Nanobody design against glyceraldehyde dehydrogenase medium chain

The target is the glyceraldehyde dehydrogenase medium chain (cutB) of Sulfolobus acidocaldarius.

Target sequence: MYPPEFSYVRAESLQEALKFLEGNDNTRPLAGGQSLIPMLKLRVLSPDYILDINRLNELNYVKTSLNGVSIGALTRYHDILSNDIVKSKVPLMHHATRTIGDMQVRNMGTIGGAISNADPASDMPVVLTALNATIILSSASGSRSVKALDFFKGPFTTDTNKGELVTQIEVPVLDGYKTVYKKVVRRAGDYALASVALAIKLKGNEIEDIKLAYGGVHDKPFRAMEVEKNVIGKKLNDDLVKDIASKVSSQINPPSDHRGSSWYRREVVKVLTMKAFKEVA

Starting nanobody, numbered sequentially rather than by an antibody scheme: QVQLVESGGGVVQPGRSLRLSCAASGFTFSDYYMGWYRQAPGKQRELVAWIYGSSGSTYYADSVKGRFTISRDNSKNTMYLQMNSLKPEDTAVYYCARGDFSLPDYFDYWGQGTQVTVSS

Every structure and every effect on binding described here comes from computer prediction, not from measurement.

1. What happens when the binder takes two changes, tryptophan 50 to methionine and proline 104 to glutamine? Trp50, in CDR2, rests against target Pro155, while Pro104, in CDR3, has no consistent partner. The calculation disfavors the pair, and the starting design remains the parent sequence. The variant cannot be placed reliably on the target. Losing an aromatic face against Pro155 may be responsible, as may loosening CDR3.

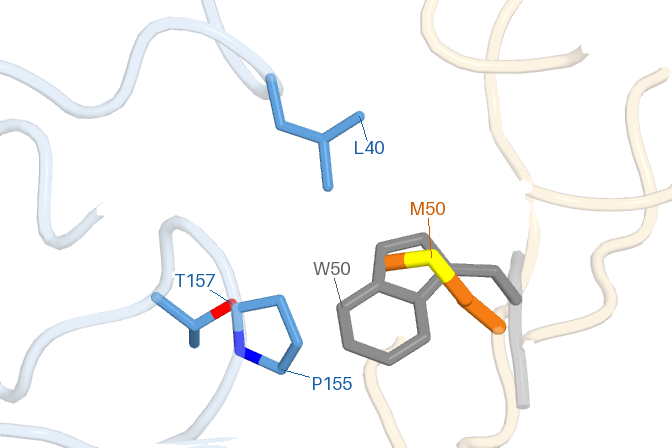
Tryptophan 50 to methionine, with the old side chain in gray, the new one in orange, and target Leu40, Pro155 and Thr157 in blue. In every panel, a dashed line is a polar contact in that particular model; some don't hold up in repeat predictions, and the text doesn't count them.

2. How does the binder fare with aspartate 31 to histidine and tyrosine 52 to arginine? Asp31, in CDR1, hydrogen-bonds to target Ser256 and touches Ser262. Tyr52, in CDR2, lies against target Asp219 and Pro255 and bonds to the Asn253 backbone. This variant is strongly disfavored and is dropped. No dependable binding position emerges, plausibly because two sets of hydrogen bonds are disturbed at once.

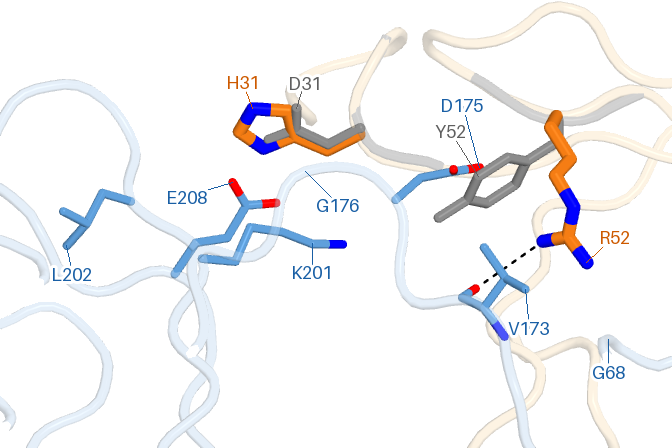
Tyrosine 52 to arginine and aspartate 31 to histidine, with the old binder overlaid on the new pose near target Val173, Asp175, Lys201 and Glu208.

3. What follows from serine 54 to asparagine and phenylalanine 101 to tryptophan? The binder's Ser54, in CDR2, hydrogen-bonds to target Asn253, and its Phe101, in CDR3, sits against target Pro120, Pro155 and Phe156. The result is slightly disfavored, so the parent sequence stays. Asn54 only grazes Asn253, and Trp101 trades Phe156 for target Pro255. Either shift could explain the small cost.

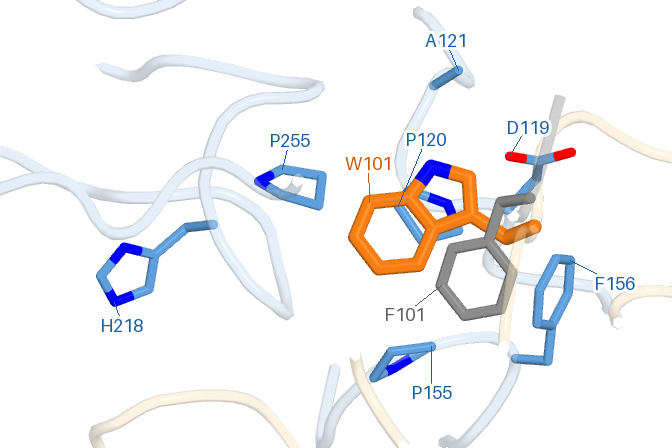
Phenylalanine 101 to tryptophan, with target Pro120, Pro155, Phe156 and Pro255.

4. What if phenylalanine 101 to tryptophan comes with serine 55 to glycine? Binder Phe101 touches target Pro120, Pro155 and Phe156, while Ser55, in CDR2, just brushes target Asp219 and Asn253. The calculation favors this combination, which becomes the parent sequence. Trp101 keeps all those partners, Gly55 makes no lasting contact, and binder Tyr59 reaches target Val44. Since Trp101 also appears in trial 3, the difference probably lies in CDR2, where Ser54 is retained and glycine may ease the turn.

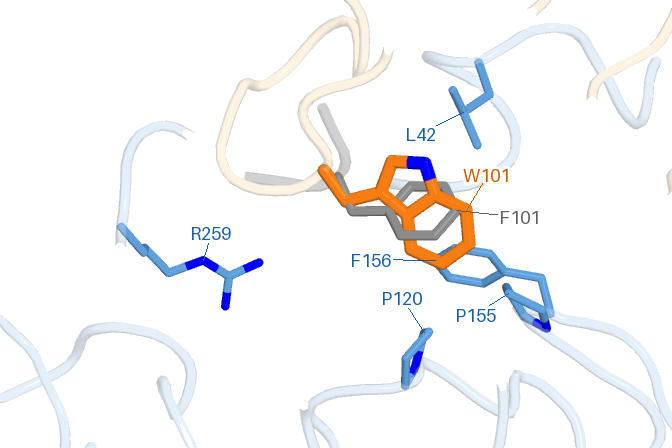
Phenylalanine 101 to tryptophan, with target Leu42, Pro120, Pro155, Phe156 and Arg259.

5. What comes of glycine 53 to proline, tyrosine 59 to tryptophan and tryptophan 101 to leucine? In the binder's CDR2, Gly53 has no regular partner and Tyr59 touches target Val44, while Trp101 meets target Pro120, Pro155 and Phe156. The calculation shows no real preference, and the parent sequence stands. Pro53 meets target Pro255, Trp59 moves to target Leu40 and Thr157, and Leu101 gives up Pro120. Gains and losses may roughly cancel.

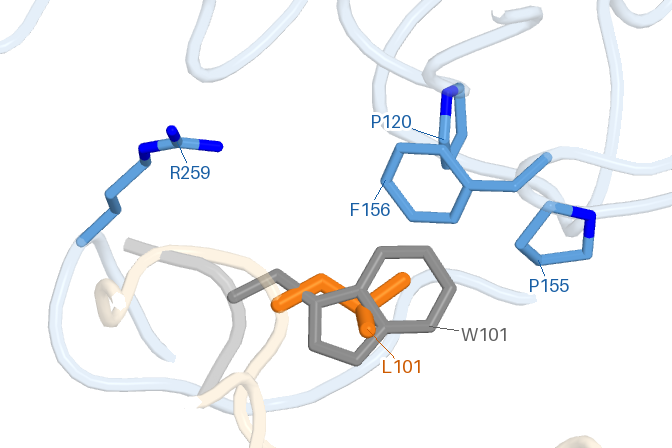
Tryptophan 101 to leucine, with target Pro120, Pro155, Phe156 and Arg259.

6. How do tyrosine 33 to alanine, in CDR1, and glycine 53 to proline affect the binder? Neither old residue touches the target consistently. The pair is probably disfavored and is not kept. Pro53 again meets target Pro255, and binder Tyr52 gains a bond to the backbone of target His218, but binder Trp101 loses target Pro120. Ala33 finds no partner. The missing ring may have braced neighboring loops.

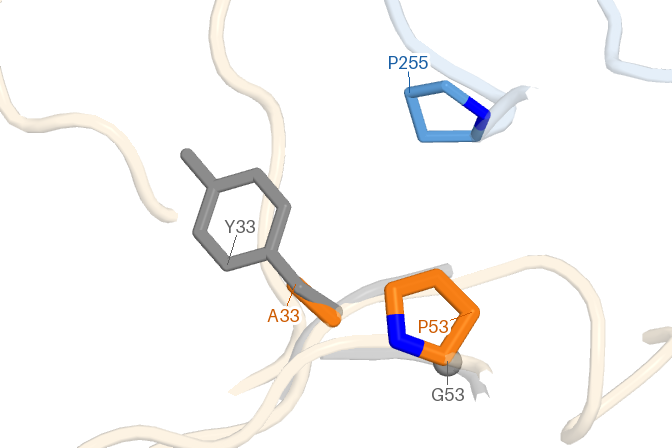
Glycine 53 to proline and tyrosine 33 to alanine, with target Pro255.

7. What about glycine 53 to proline together with serine 54 to aspartate? Binder Gly53 lacks a stable contact, and Ser54 leans on target Asn253. The calculation heavily disfavors the variant, leaving the parent sequence in place. No trustworthy complex is predicted. Because Pro53 is accommodated in trials 5 and 6, Asp54 is the likelier cause, perhaps because it adds negative charge to a loop that binds target Asp219.

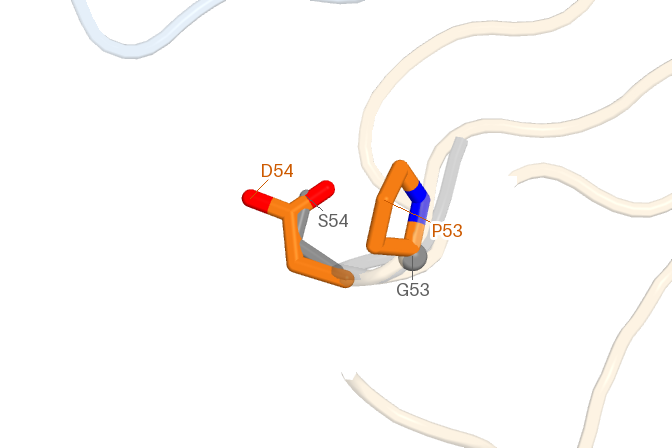
Serine 54 to aspartate and glycine 53 to proline, with the old binder overlaid on the new pose and no target residue near enough to draw.

8. How does glycine 53 to proline combine with tryptophan 101 to leucine? Binder Gly53 has no fixed partner, and Trp101 touches target Pro120, Pro155 and Phe156. By a small margin the pair is disfavored, and it is set aside. Pro53 reaches target Pro255, but Leu101 misses Pro155, and binder Tyr59 leaves target Val44. Leucine may cover this patch less fully than an aromatic ring. Trial 5 differs only by Trp59, which may offset a small loss.

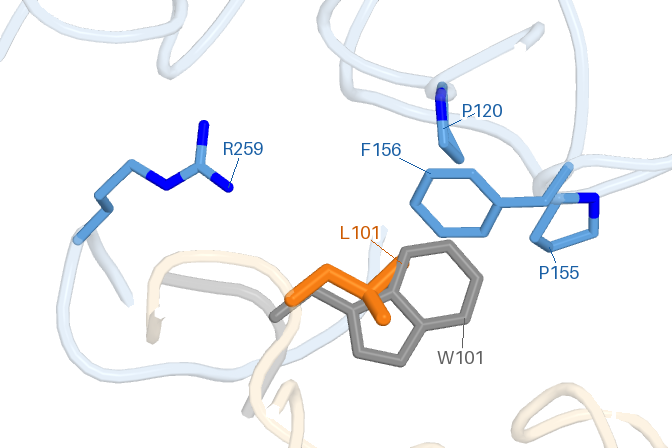
Tryptophan 101 to leucine, beside target Pro120, Pro155, Phe156 and Arg259.

9. What results from tyrosine 33 to tryptophan, glycine 53 to proline, tryptophan 101 to phenylalanine and tyrosine 106 to tryptophan? Binder Tyr33 and Gly53 lack steady partners, Trp101 touches target Pro120, Pro155 and Phe156, and Tyr106, in CDR3, touches target Pro38 and Leu42. The set is favored by the calculation and becomes the parent sequence. Trp33 stays unengaged, Pro53 meets target Pro255, Phe101 holds Pro155 and Phe156, and Trp106 spans target Met39, Val44 and Phe156. Binder Tyr52 also bonds to the backbone of target His218. Broader nonpolar coverage is a plausible reason, though no single change can be credited.

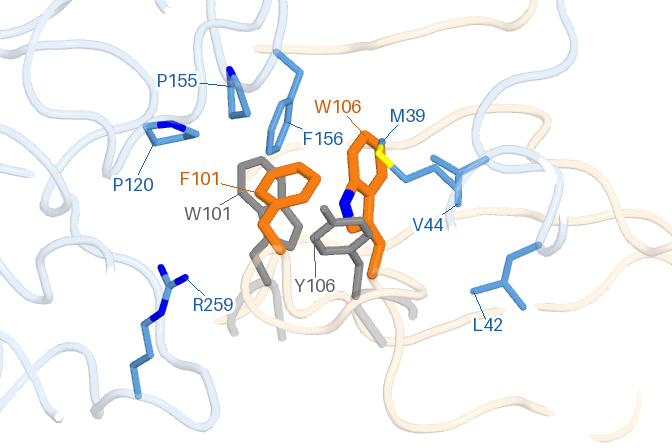
Tryptophan 101 to phenylalanine and tyrosine 106 to tryptophan, with target Met39, Val44, Pro155 and Phe156.

10. What is the effect of tryptophan 33 to tyrosine and serine 102 to threonine? Binder Trp33 has no regular contact, while Ser102, in CDR3, hydrogen-bonds to target His258 and touches Arg259. Neither favored nor disfavored, the pair is not adopted. Tyr33 meets target Pro155 and Pro255, and Thr102 rests against target Asp257 and Arg259 without the His258 bond. Added packing may balance the lost bond.

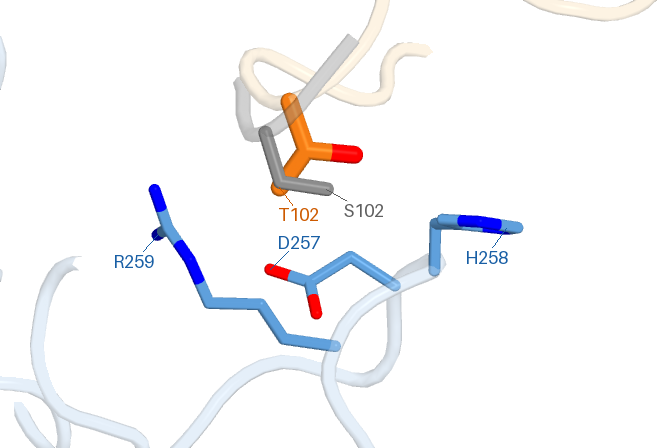
Serine 102 to threonine, with target Asp257, His258 and Arg259.

11. What if tryptophan 33 to tyrosine accompanies phenylalanine 107 to methionine, in CDR3? Neither old binder residue steadily engages the target. The calculation rates the variant about level with the parent sequence, which is retained. The new side chains also lack partners, which probably explains the indifference. Elsewhere, binder Pro104 gains target Leu40, and binder Gln44 loses target Tyr2.

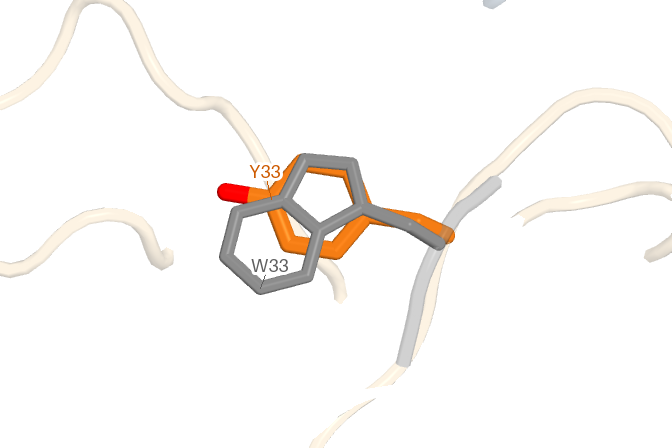
Tryptophan 33 to tyrosine, with no target residue near enough to draw.

12. How does the binder respond to tryptophan 33 to tyrosine, serine 54 to lysine and leucine 103 to lysine? Trp33 is unengaged, Ser54 grazes target Asn253, and Leu103, in CDR3, lies against target His258. The outcome is essentially a tie, so the parent sequence continues. Tyr33 has no partner, Lys103 keeps His258, and Lys54 approaches the similarly charged target Arg266. New binder framework contacts with target Pro3 and Val44 may compensate for any repulsion.

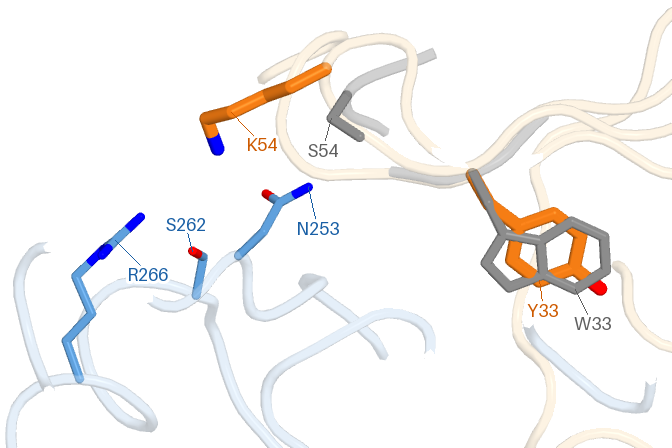
Serine 54 to lysine and tryptophan 33 to tyrosine, with target Asn253, Ser262 and Arg266.

13. What happens with tryptophan 33 to tyrosine, serine 54 to arginine and leucine 103 to phenylalanine? Again, binder Trp33 is unengaged, Ser54 grazes target Asn253, and Leu103 touches target His258. The calculation slightly favors this set, making it the parent sequence. Tyr33 has no partner and Phe103 keeps His258. Arg54 hydrogen-bonds to target Asn253, Ser262 and the Pro254 backbone, while binder Pro53 and Ser57 add backbone bonds to target Asn253 and Asp219, respectively. This network may outweigh Arg54's closeness to target Arg266, although Phe103 could also contribute.

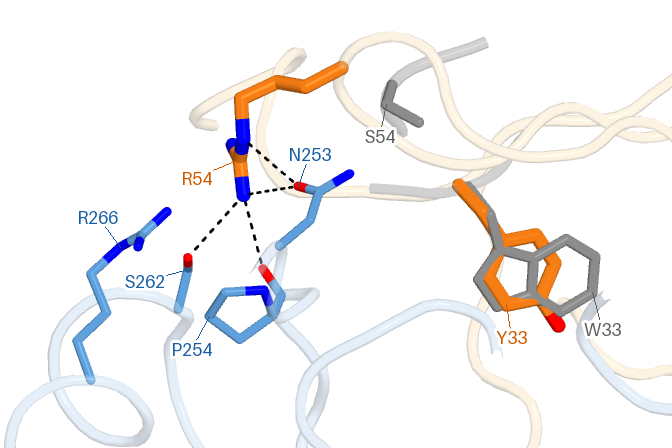
Serine 54 to arginine and tryptophan 33 to tyrosine, with target Asn253, Pro254, Ser262 and Arg266.

14. What does serine 57 to isoleucine do alone? Binder Ser57, in CDR2, hydrogen-bonds to target Asp219 through both side chain and backbone. The change is strongly disfavored by the calculation and is discarded. Ile57 still touches Asp219, but the bonds vanish, binder Trp50 loses target Pro155, and binder Tyr52 loses target His218. A bulky nonpolar group probably leaves the carboxylate unsatisfied and displaces the loop.

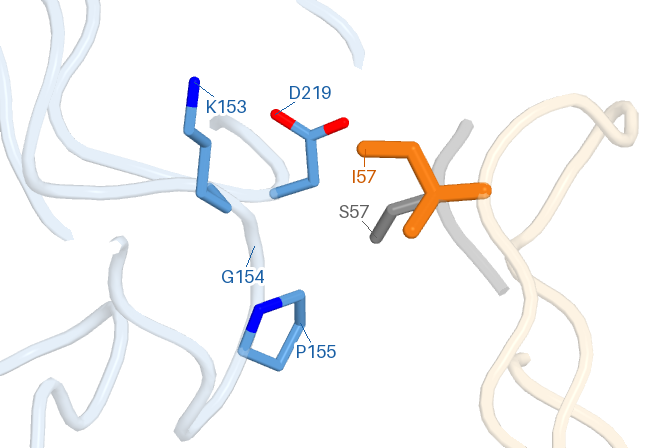
Serine 57 to isoleucine, with target Lys153, Gly154, Pro155 and Asp219.

The best design comes from trial 13 and differs from the start by Pro53, Arg54, Gly55, Phe103 and Trp106. The calculation strongly favors it over the starting nanobody, and its interface is predicted with moderate confidence.

Final sequence: QVQLVESGGGVVQPGRSLRLSCAASGFTFSDYYMGWYRQAPGKQRELVAWIYPRGGSTYYADSVKGRFTISRDNSKNTMYLQMNSLKPEDTAVYYCARGDFSFPDWFDYWGQGTQVTVSS

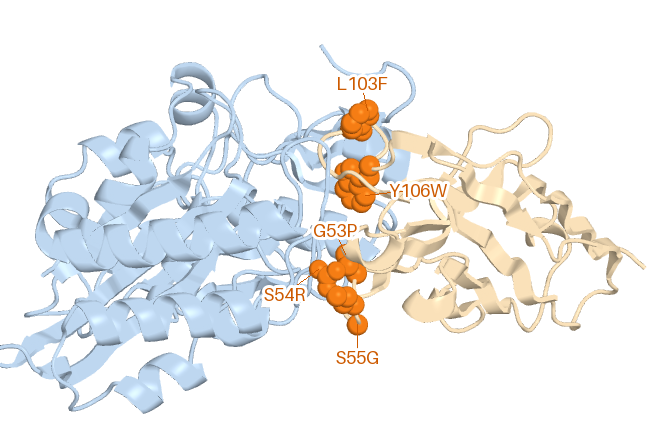
The final complex, with the target in pale blue, the binder in pale orange, and side chains that differ from the start as orange spheres.

The predictions favor a binder whose CDR2 hydrogen-bonds to target Asp219 and Asn253. The clearest case is the small, polar Ser57, the only position tested alone. Nearby, the favored designs keep aromatic Trp50 and Tyr52 by target Pro155, and Asp31 of CDR1 bonded to target Ser256. Proline at 53, a long hydrogen-bond donor at 54 and glycine at 55 are favored in combination with other changes.

In CDR3, the predictions favor aromatic rings at 101, against target Pro155 and Phe156, and at 106, against target Val44 and Phe156. Binder Asp100 and Ser102 bond to target His258, and binder Asp105 forms a salt bridge with target Arg43, though neither aspartate is varied. Binder positions 103 and 107 appear tolerant, and 33 accepts tyrosine or tryptophan. The calculation argues most directly against isoleucine at 57. Paired changes also suggest avoiding aspartate at 54, the replacements tried at 31, 50, 52 and 104, and, less certainly, alanine at 33.